The binder covered a patch of β-strands and neighbouring loops on its target, a putative pterin-4-alpha-carbinolamine dehydratase from an unclassified alphaproteobacterium. The strands presented lysines beside aromatic and aliphatic side chains, while the loops offered polar groups and exposed backbone. Every structure and binding outcome here was computed, not measured.

Target sequence: MNNFKNQKCKPCSTKTPKMENSEIRKNLFLLNNWALNDSKDMIYKKFKFKNFSDSLNFVNLVGALAENEGHHPDISLGYGYCLIMIHTHAIKGLSLNDFILATKIDTINLD

Starting antibody Fv: VH: EVQLVESGGGLVQPGGSLRLSCAASGLIASDYFMRWVRQAPGKGLEWVSLIFGPNIINYADSVKGRFIISRHNSKNILYLQMNSLRAEDTAVYFCAREEGFRGLAVWGQGTAVTVSA VL: DIQLTQSPSFLSASVGDRVTITCRASQGINNDLAWYQQKPGRAPKLLIYAASKLESGVPSRFSGSGSGTVFTLTISSLQPEDFATYYCQQDYQERWTFGQGTKLEIK

Folding the sequences together gives this model.
Amino acid sequence: MNNFKNQKCKPCSTKTPKMENSEIRKNLFLLNNWALNDSKDMIYKKFKFKNFSDSLNFVNLVGALAENEGHHPDISLGYGYCLIMIHTHAIKGLSLNDFILATKIDTINLD
Amino acid sequence: EVQLVESGGGLVQPGGSLRLSCAASGLIASDYFMRWVRQAPGKGLEWVSLIFGPNIINYADSVKGRFIISRHNSKNILYLQMNSLRAEDTAVYFCAREEGFRGLAVWGQGTAVTVSA
Amino acid sequence: DIQLTQSPSFLSASVGDRVTITCRASQGINNDLAWYQQKPGRAPKLLIYAASKLESGVPSRFSGSGSGTVFTLTISSLQPEDFATYYCQQDYQERWTFGQGTKLEIK
Repeated sequence: MNNFKNQKCKPCSTKTPKMENSEIRKNLFLLNNWALNDSKDMIYKKFKFKNFSDSLNFVNLVGALAENEGHHPDISLGYGYCLIMIHTHAIKGLSLNDFILATKIDTINLD
Repeated sequence: EVQLVESGGGLVQPGGSLRLSCAASGLIASDYFMRWVRQAPGKGLEWVSLIFGPNIINYADSVKGRFIISRHNSKNILYLQMNSLRAEDTAVYFCAREEGFRGLAVWGQGTAVTVSA
Repeated sequence: DIQLTQSPSFLSASVGDRVTITCRASQGINNDLAWYQQKPGRAPKLLIYAASKLESGVPSRFSGSGSGTVFTLTISSLQPEDFATYYCQQDYQERWTFGQGTKLEIK
């Protein structure tokens, strides 16, 4: 039912409309365990790993995905974890791109 | 070693306000998920609020709109501004730090808040 | 919200006994489950994280197991300092929830 994985991020400008609260809730429900911050302008997810090497490898895969999409997260990396934070800076809020990227990040597998 | 020390608890009337403080020693608190957890008398534990970095803040539904978490980075102090207090907010409030997303490894000793007419 | 239900809510046991406490989640939470010990008038202490990983400084008589919806905390040979209340906590969702607690008392 979540088909964000089949979509491509599109360029945004300051004129791109912010996603409405009801749509944010619906799209957030379709994601796998992403959280919405209190101001409703960012979604984030913690990813856990057994060591630093695995978390770094995941971050590199996220980076490659983000470059391909032209939409980029903020990332906090440490031993055994990373935090992925996605927002659309140009509109100080959330756009469809944020949910497309979040869904694609969830499909990343470490071998 | 890390220590967390809460302060600012006390007796307050319904509708009143209090600001709790959590002083962190030996660490820059902005690099960690910091959380407030409360425990009503004779009851279990309840998550209240969190903060990480400059932009991640969240609240439990029971306190949203009434409580404001904040941080003073240079002083390494975490705050919880509690407004429009209700009797059900009566609890010991703990400040805690999440270690490497392994749960709450570091806790303060708590500060008691009593909301009573 | 994810509800965590502990069983039993109250347990009476003797020093040297093997004790098992169960935590059941209302939905799958992978291994995102922690266990805490709390003594009266004290802050909780982290024992187990990621369902089965022992926190530094916690005695090896404590162990955790389970995944998905059912989790256990086991104390292999009770010591006098182990009489306390035990809580499970899920960190699968950002909206953390705790079990109602299990009070472990001396028989």

Binder residues are marked HC (heavy chain) or LC (light chain), and unmarked residues belong to the target. Numbering runs sequentially along each chain, not by an antibody scheme. Each round edited the baseline, the best design so far.

## Round 1: HC N58R and HC Y59F

In CDR-H2, HC Asn58 hydrogen-bonded to Tyr44 and the Leu36 backbone and rested against Asn37, while HC Tyr59 lay against Asp38. With both edits in place, predicted binding was far weaker than for the baseline. No reliable pose emerged. Arginine may have been too long for the site, though the paired edits left the cause open.

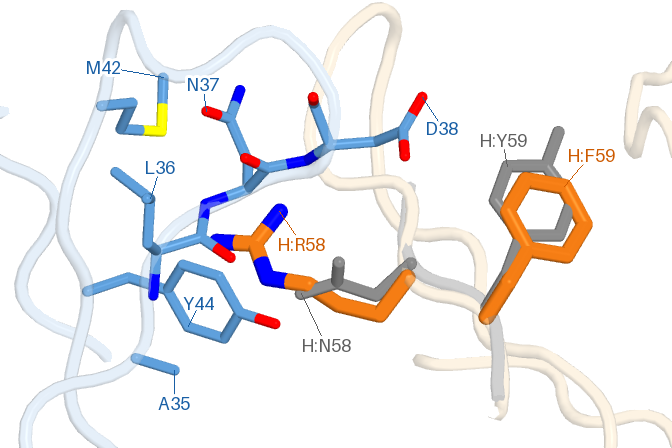
HC N58R and HC Y59F laid onto the earlier pose near Leu36, Asp38 and Tyr44, with old side chains gray, new ones orange and target residues blue. In every panel, a dashed line is a polar contact in that particular model; some don't hold up in repeat predictions, and the text doesn't count them.

## Round 2: HC N58S

This edit shortened the same hydrogen-bonding asparagine. Once it was made, the binder was predicted to hold the target more loosely. HC Ser58 kept no steady contact, probably because it could not reach the partners the amide had bridged.

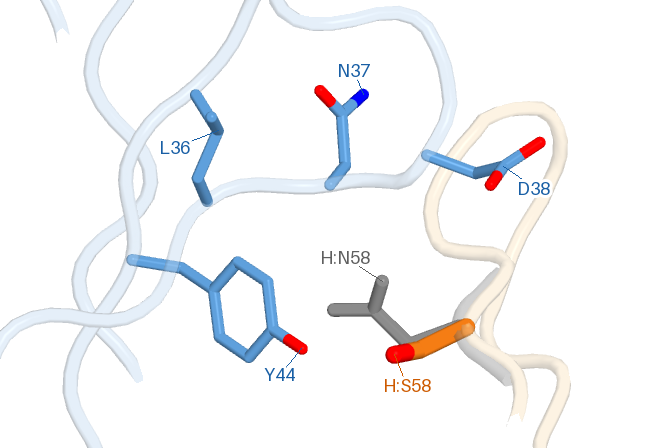
HC N58S beside Leu36, Asn37, Asp38 and Tyr44.

## Round 3: HC Y59E and LC E94Q

HC Tyr59 had touched Asp38, and LC Glu94 in CDR-L3 had met Ala35 and Tyr44 and formed a salt bridge with Lys46. The modelled complex was much less tight than the baseline, and its pose was uncertain. Placing an acid beside Asp38 and removing one beside Lys46 could each have hurt.

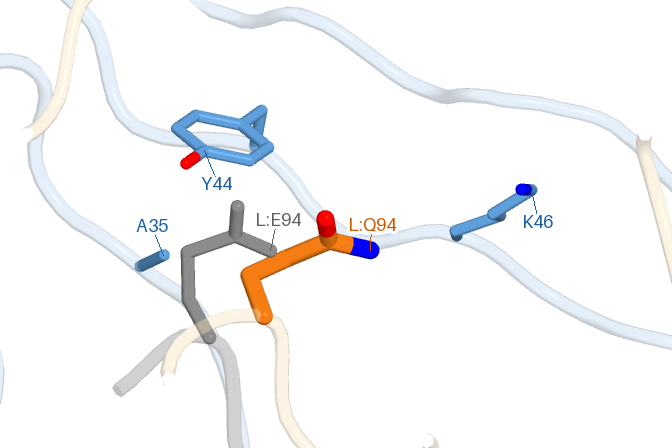
LC E94Q with Ala35, Tyr44 and Lys46.

## Round 4: HC F33I and HC F101L

Both phenylalanines, in CDR-H1 and CDR-H3, had pressed against Lys46 and Leu83, and HC Phe101 also met Tyr81. With the pair replaced, computed binding was about the same. HC Ile33 only grazed Lys46, and HC Leu101 moved onto Lys48. New backbone hydrogen bonds involving both lysines may have offset the lost packing.

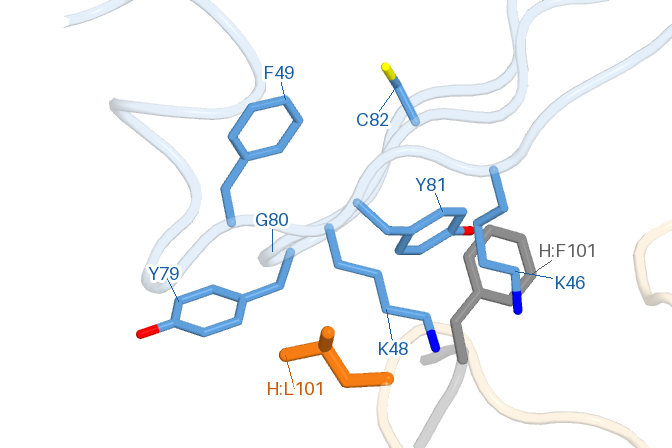
HC F101L near Lys46, Lys48 and Tyr81.

## Round 5: LC Y92L and LC E94D

LC Tyr92 had leaned on Asn33 and shared a backbone hydrogen bond with it, while LC Glu94 paired with Lys46. The edited binder was expected to bind much as before. LC Leu92 still touched Asn33, and LC Asp94 traded the salt bridge for a hydrogen bond to Tyr44, suggesting that this bridge was replaceable.

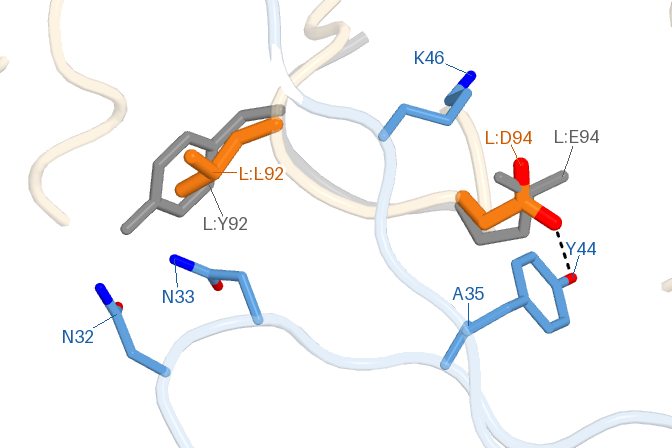
LC Y92L and LC E94D beside Asn33, Tyr44 and Lys46.

## Round 6: HC R35A and LC D91N

HC Arg35 had sat near the like-charged Lys46, and LC Asp91 had formed a salt bridge with Lys48. The resulting complex was predicted to be far looser. HC Ala35 had no steady partner, LC Asn91 made a backbone hydrogen bond with Lys46, and CDR-H2 lost backbone bonds to Leu36 and Asp38. Any relief from repulsion was apparently outweighed.

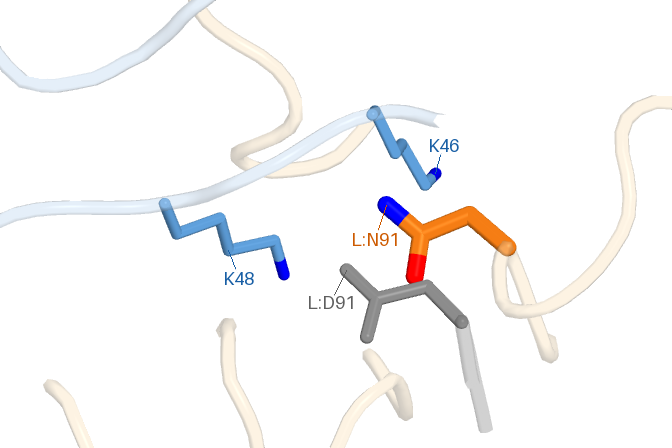
LC D91N near Lys46 and Lys48.

## Round 7: HC R35Y and HC F52V

These edits replaced the arginine near Lys46 and HC Phe52, which had covered Ser76 and Leu83. With them in place, predicted binding was weaker. HC Tyr35 made no lasting contact, and HC Val52 scarcely reached Leu83. Valine was plausibly too small, although losing the arginine may also have mattered.

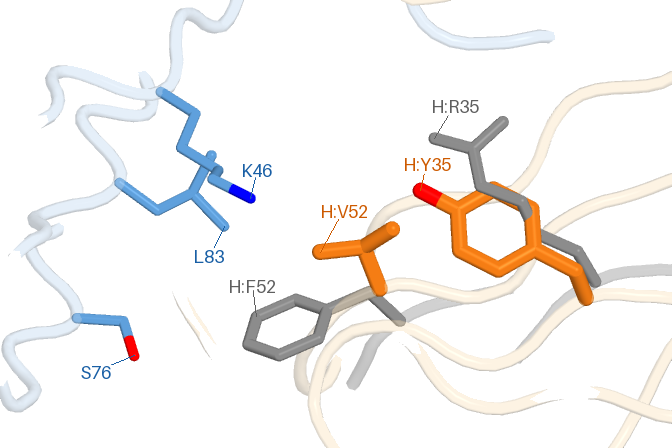
HC R35Y and HC F52V with Lys46, Ser76 and Leu83.

## Round 8: HC N58H

Histidine replaced the asparagine linking Leu36, Asn37 and Tyr44. The binder was then predicted to hold on much more loosely. HC His58 kept all those contacts, but HC Tyr59 left Asp38 and HC Phe101 slipped off Lys46 and Tyr81. The local contacts did not explain so large a drop.

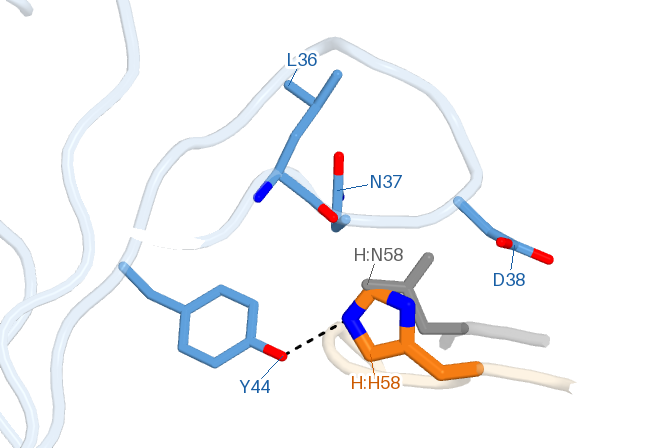
HC N58H beside Leu36, Asn37, Asp38 and Tyr44.

## Round 9: HC L50N and LC D91E

HC Leu50 had just brushed Tyr44, and LC Asp91 had paired with Lys48. The computed complex was far weaker than the baseline. Without a trustworthy pose, the effects of a more polar CDR-H2 and a longer LC acid could not be separated.

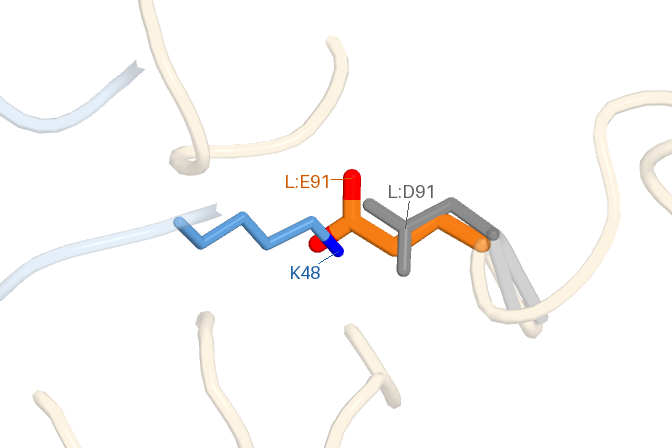
LC D91E near Lys48.

## Round 10: HC I56F

HC Ile56 had nestled against Met42, Tyr44 and Met85. With phenylalanine there, predicted binding fell sharply. The ring touched Tyr44 and Leu83, and neighbouring CDR-H2 residues lost their backbone hydrogen bonds with Leu36, Asn37 and Asp38. The extra bulk probably pushed the two loops out of register.

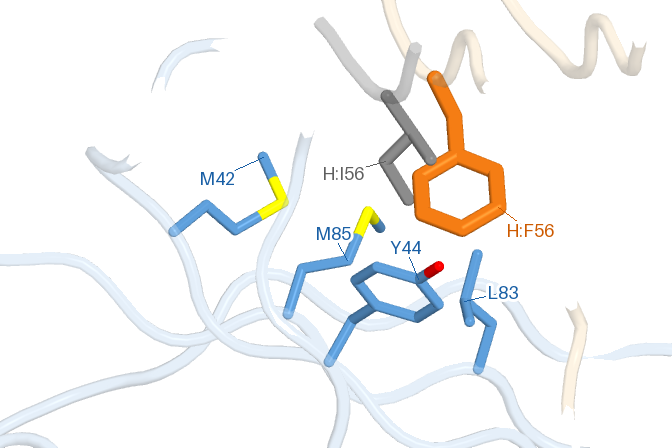
HC I56F among Met42, Tyr44, Leu83 and Met85.

## Round 11: HC E98D

HC Glu98 in CDR-H3 had formed a salt bridge with Lys46. Once it was shortened, the binder was expected to bind more loosely. The bridge survived, but HC Phe101 lost its packing against Lys46, Tyr81 and Leu83. Keeping the charge pair with a shorter side chain may have shifted the loop.

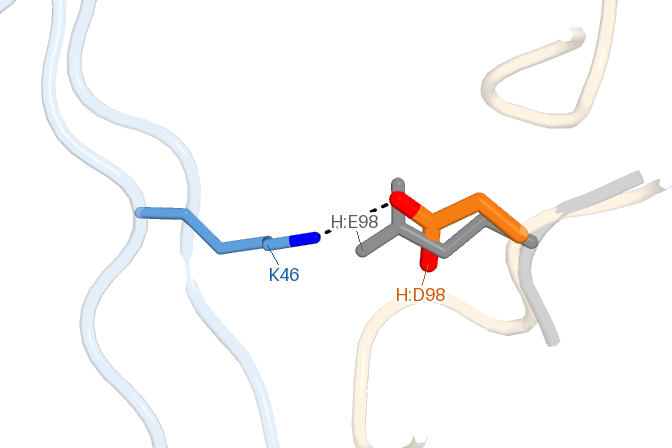
HC E98D beside Lys46.

## Round 12: HC F52W and HC N55R

HC Phe52 had covered Ser76 and Leu83, while HC Asn55 touched Met42 and shared a backbone hydrogen bond with Asn37. The modelled complex was tighter and became the baseline. HC Trp52 additionally reached Met85. HC Arg55 kept the old contacts, added a salt bridge to Asp41, and both rested on and hydrogen-bonded to His87. Either side chain's longer reach could have helped.

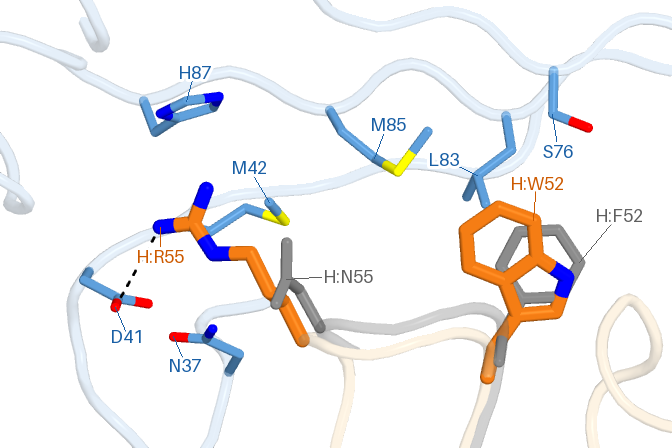
HC F52W and HC N55R with Asp41, Met42, Leu83, Met85 and His87.

## Round 13: HC W52D

The new tryptophan had spanned Ser76, Leu83 and Met85. With aspartate in its place, predicted binding was weaker. HC Asp52 found no steady partner, and HC Phe33 left Lys46 and Leu83. A small charged group seemed a poor cover for this mostly hydrophobic patch.

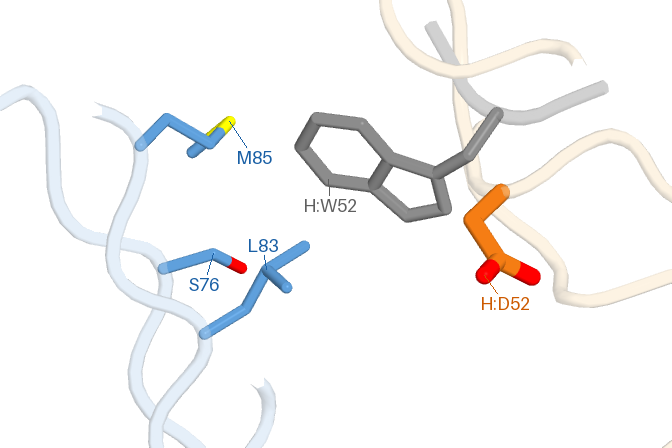
HC W52D near Ser76, Leu83 and Met85.

## Round 14: HC L50I and HC F101P

HC Leu50 had grazed Tyr44, and HC Phe101 had met Lys46, Tyr81 and Leu83. The edited binder was computed to bind more loosely. HC Ile50 had no steady contact, and HC Pro101 lay against Lys48 and Gly80. Since leucine had been tolerated at HC 101 in round 4, proline's rigidity or the other edit may have been responsible.

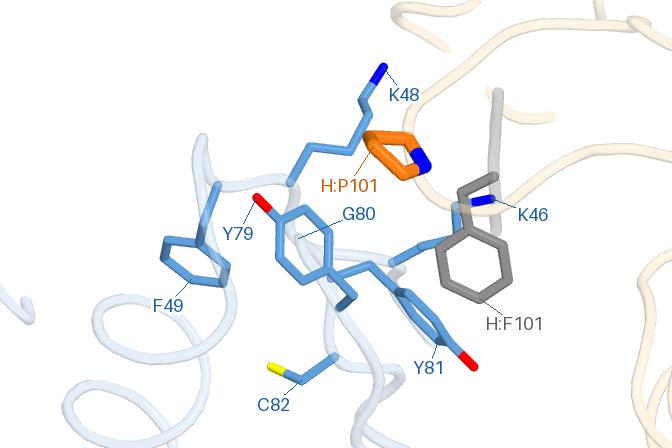
HC F101P near Lys46, Lys48, Gly80 and Tyr81.

## Round 15: HC G100I

HC Gly100, at the tip of CDR-H3, had made only glancing contact with Tyr81. The complex was predicted to be tighter, and the edit joined the baseline. HC Ile100 settled against Lys46 and Tyr81, probably filling space that glycine had left empty. HC Phe101 gained Phe47, while Lys48 exchanged its salt bridge with LC Asp91 for a hydrogen bond with LC Asn31.

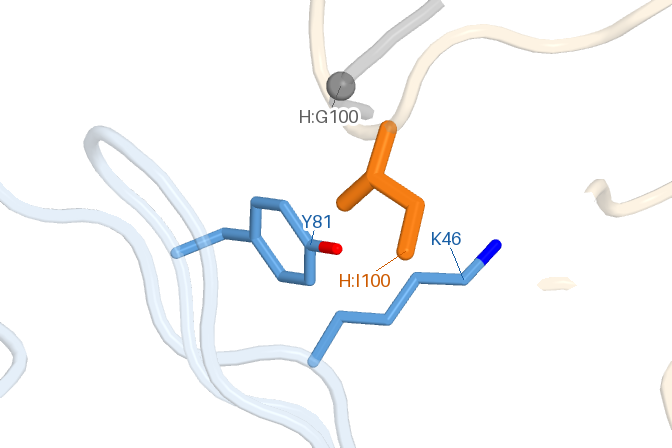
HC G100I beside Lys46 and Tyr81.

## Round 16: HC W52Y

Tyrosine replaced the tryptophan lying over Ser76, Leu83 and Met85. Predicted binding was about level with the baseline, which kept tryptophan. HC Tyr52 lost Met85 but stayed on Leu83 and hydrogen-bonded to Ser76, apparently an even trade.

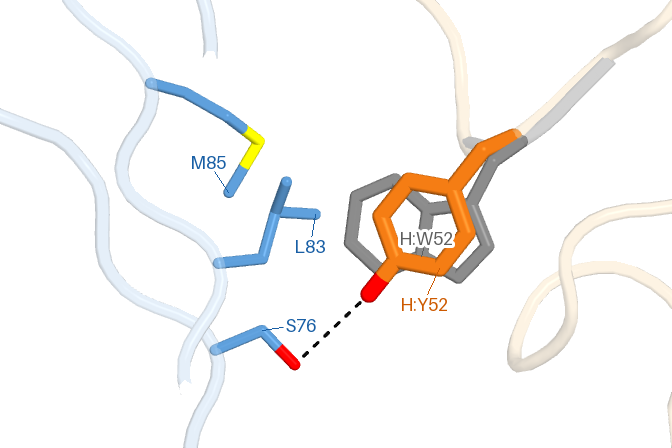
HC W52Y with Ser76, Leu83 and Met85.

## Round 17: HC Y59H and LC S52D

HC Tyr59 had rested against Asp38, while LC Ser52 in CDR-L2 had no steady contact. The binder was then predicted to hold the target more tightly, and both edits were kept. HC His59 made backbone and side-chain hydrogen bonds with Asp38, which also gained a hydrogen bond from HC Asn58 and a salt bridge from framework HC Lys64. This network was the likelier cause, as LC Asp52 stayed out of contact, but neither edit was tested alone.

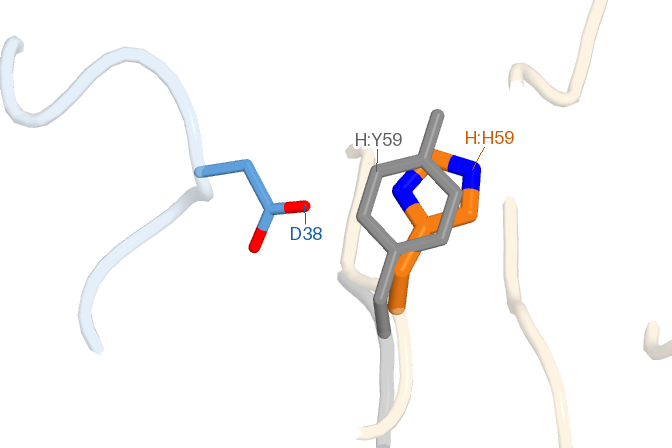
HC Y59H beside Asp38.

## Round 18: HC F33Y and HC F101G

HC Phe33 had touched Lys46 and Leu83, and HC Phe101 now lay along Lys46, Phe47, Lys48 and Tyr81. The modelled complex was less tight than the baseline. HC Tyr33 kept only Lys46, and HC Gly101 hardly reached Lys48. The lost packing probably outweighed the extra LC contacts that formed with Lys48.

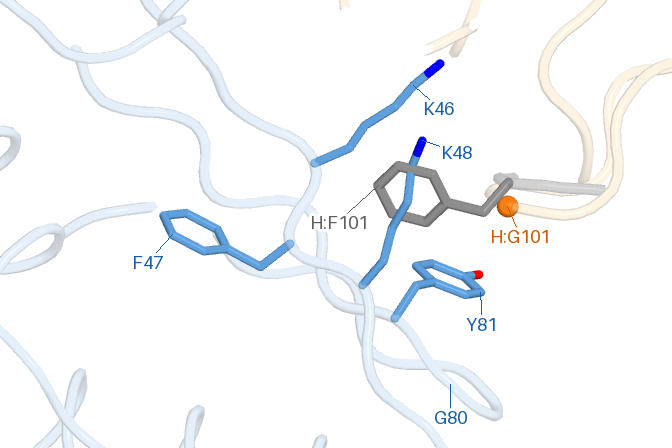
HC F101G near Lys46, Phe47, Lys48 and Tyr81.

## What the predictions favor

The best design came from round 17 and carried HC F52W, HC N55R, HC G100I, HC Y59H and LC S52D. Its interface was modelled with confidence, and its predicted binding was far stronger than the starting design's.

Best design: VH: EVQLVESGGGLVQPGGSLRLSCAASGLIASDYFMRWVRQAPGKGLEWVSLIWGPRIINHADSVKGRFIISRHNSKNILYLQMNSLRAEDTAVYFCAREEIFRGLAVWGQGTAVTVSA VL: DIQLTQSPSFLSASVGDRVTITCRASQGINNDLAWYQQKPGRAPKLLIYAADKLESGVPSRFSGSGSGTVFTLTISSLQPEDFATYYCQQDYQERWTFGQGTKLEIK

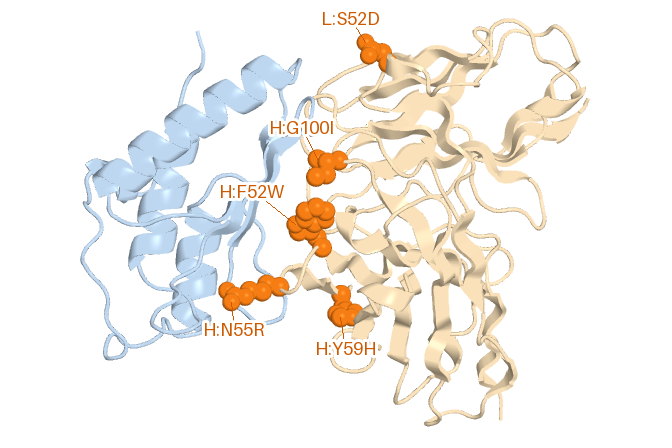
The whole final complex, with the target pale blue, the binder pale orange and side chains that differ from the start as orange spheres.

Along the target's Leu36–Asp38 loop, the predictions favored a closely fitted CDR-H2. That meant isoleucine at HC 56, asparagine at HC 58, and hydrogen-bond donors or positive charge around Asp38, supplied by HC His59 and HC Lys64. Arginine at HC 55 extended the interface to His87.

On the strands, they favored tryptophan or tyrosine at HC 52 over Leu83, and hydrophobic side chains at HC 33, 100 and 101 around Lys46 and Tyr81. The lysines were met by acids, with HC Glu98 and LC Glu94 at Lys46 and LC Asp32 at Lys48, although LC 92 and 94 tolerated some change.

The clearest things to avoid were an aromatic ring at HC 56, replacing HC Asn58, a small acid at HC 52 and a shorter acid at HC 98. Changes to HC Arg35, HC Leu50 and LC Asp91, and proline or glycine at HC 101, also accompanied weaker predicted binding, but were only tested in pairs.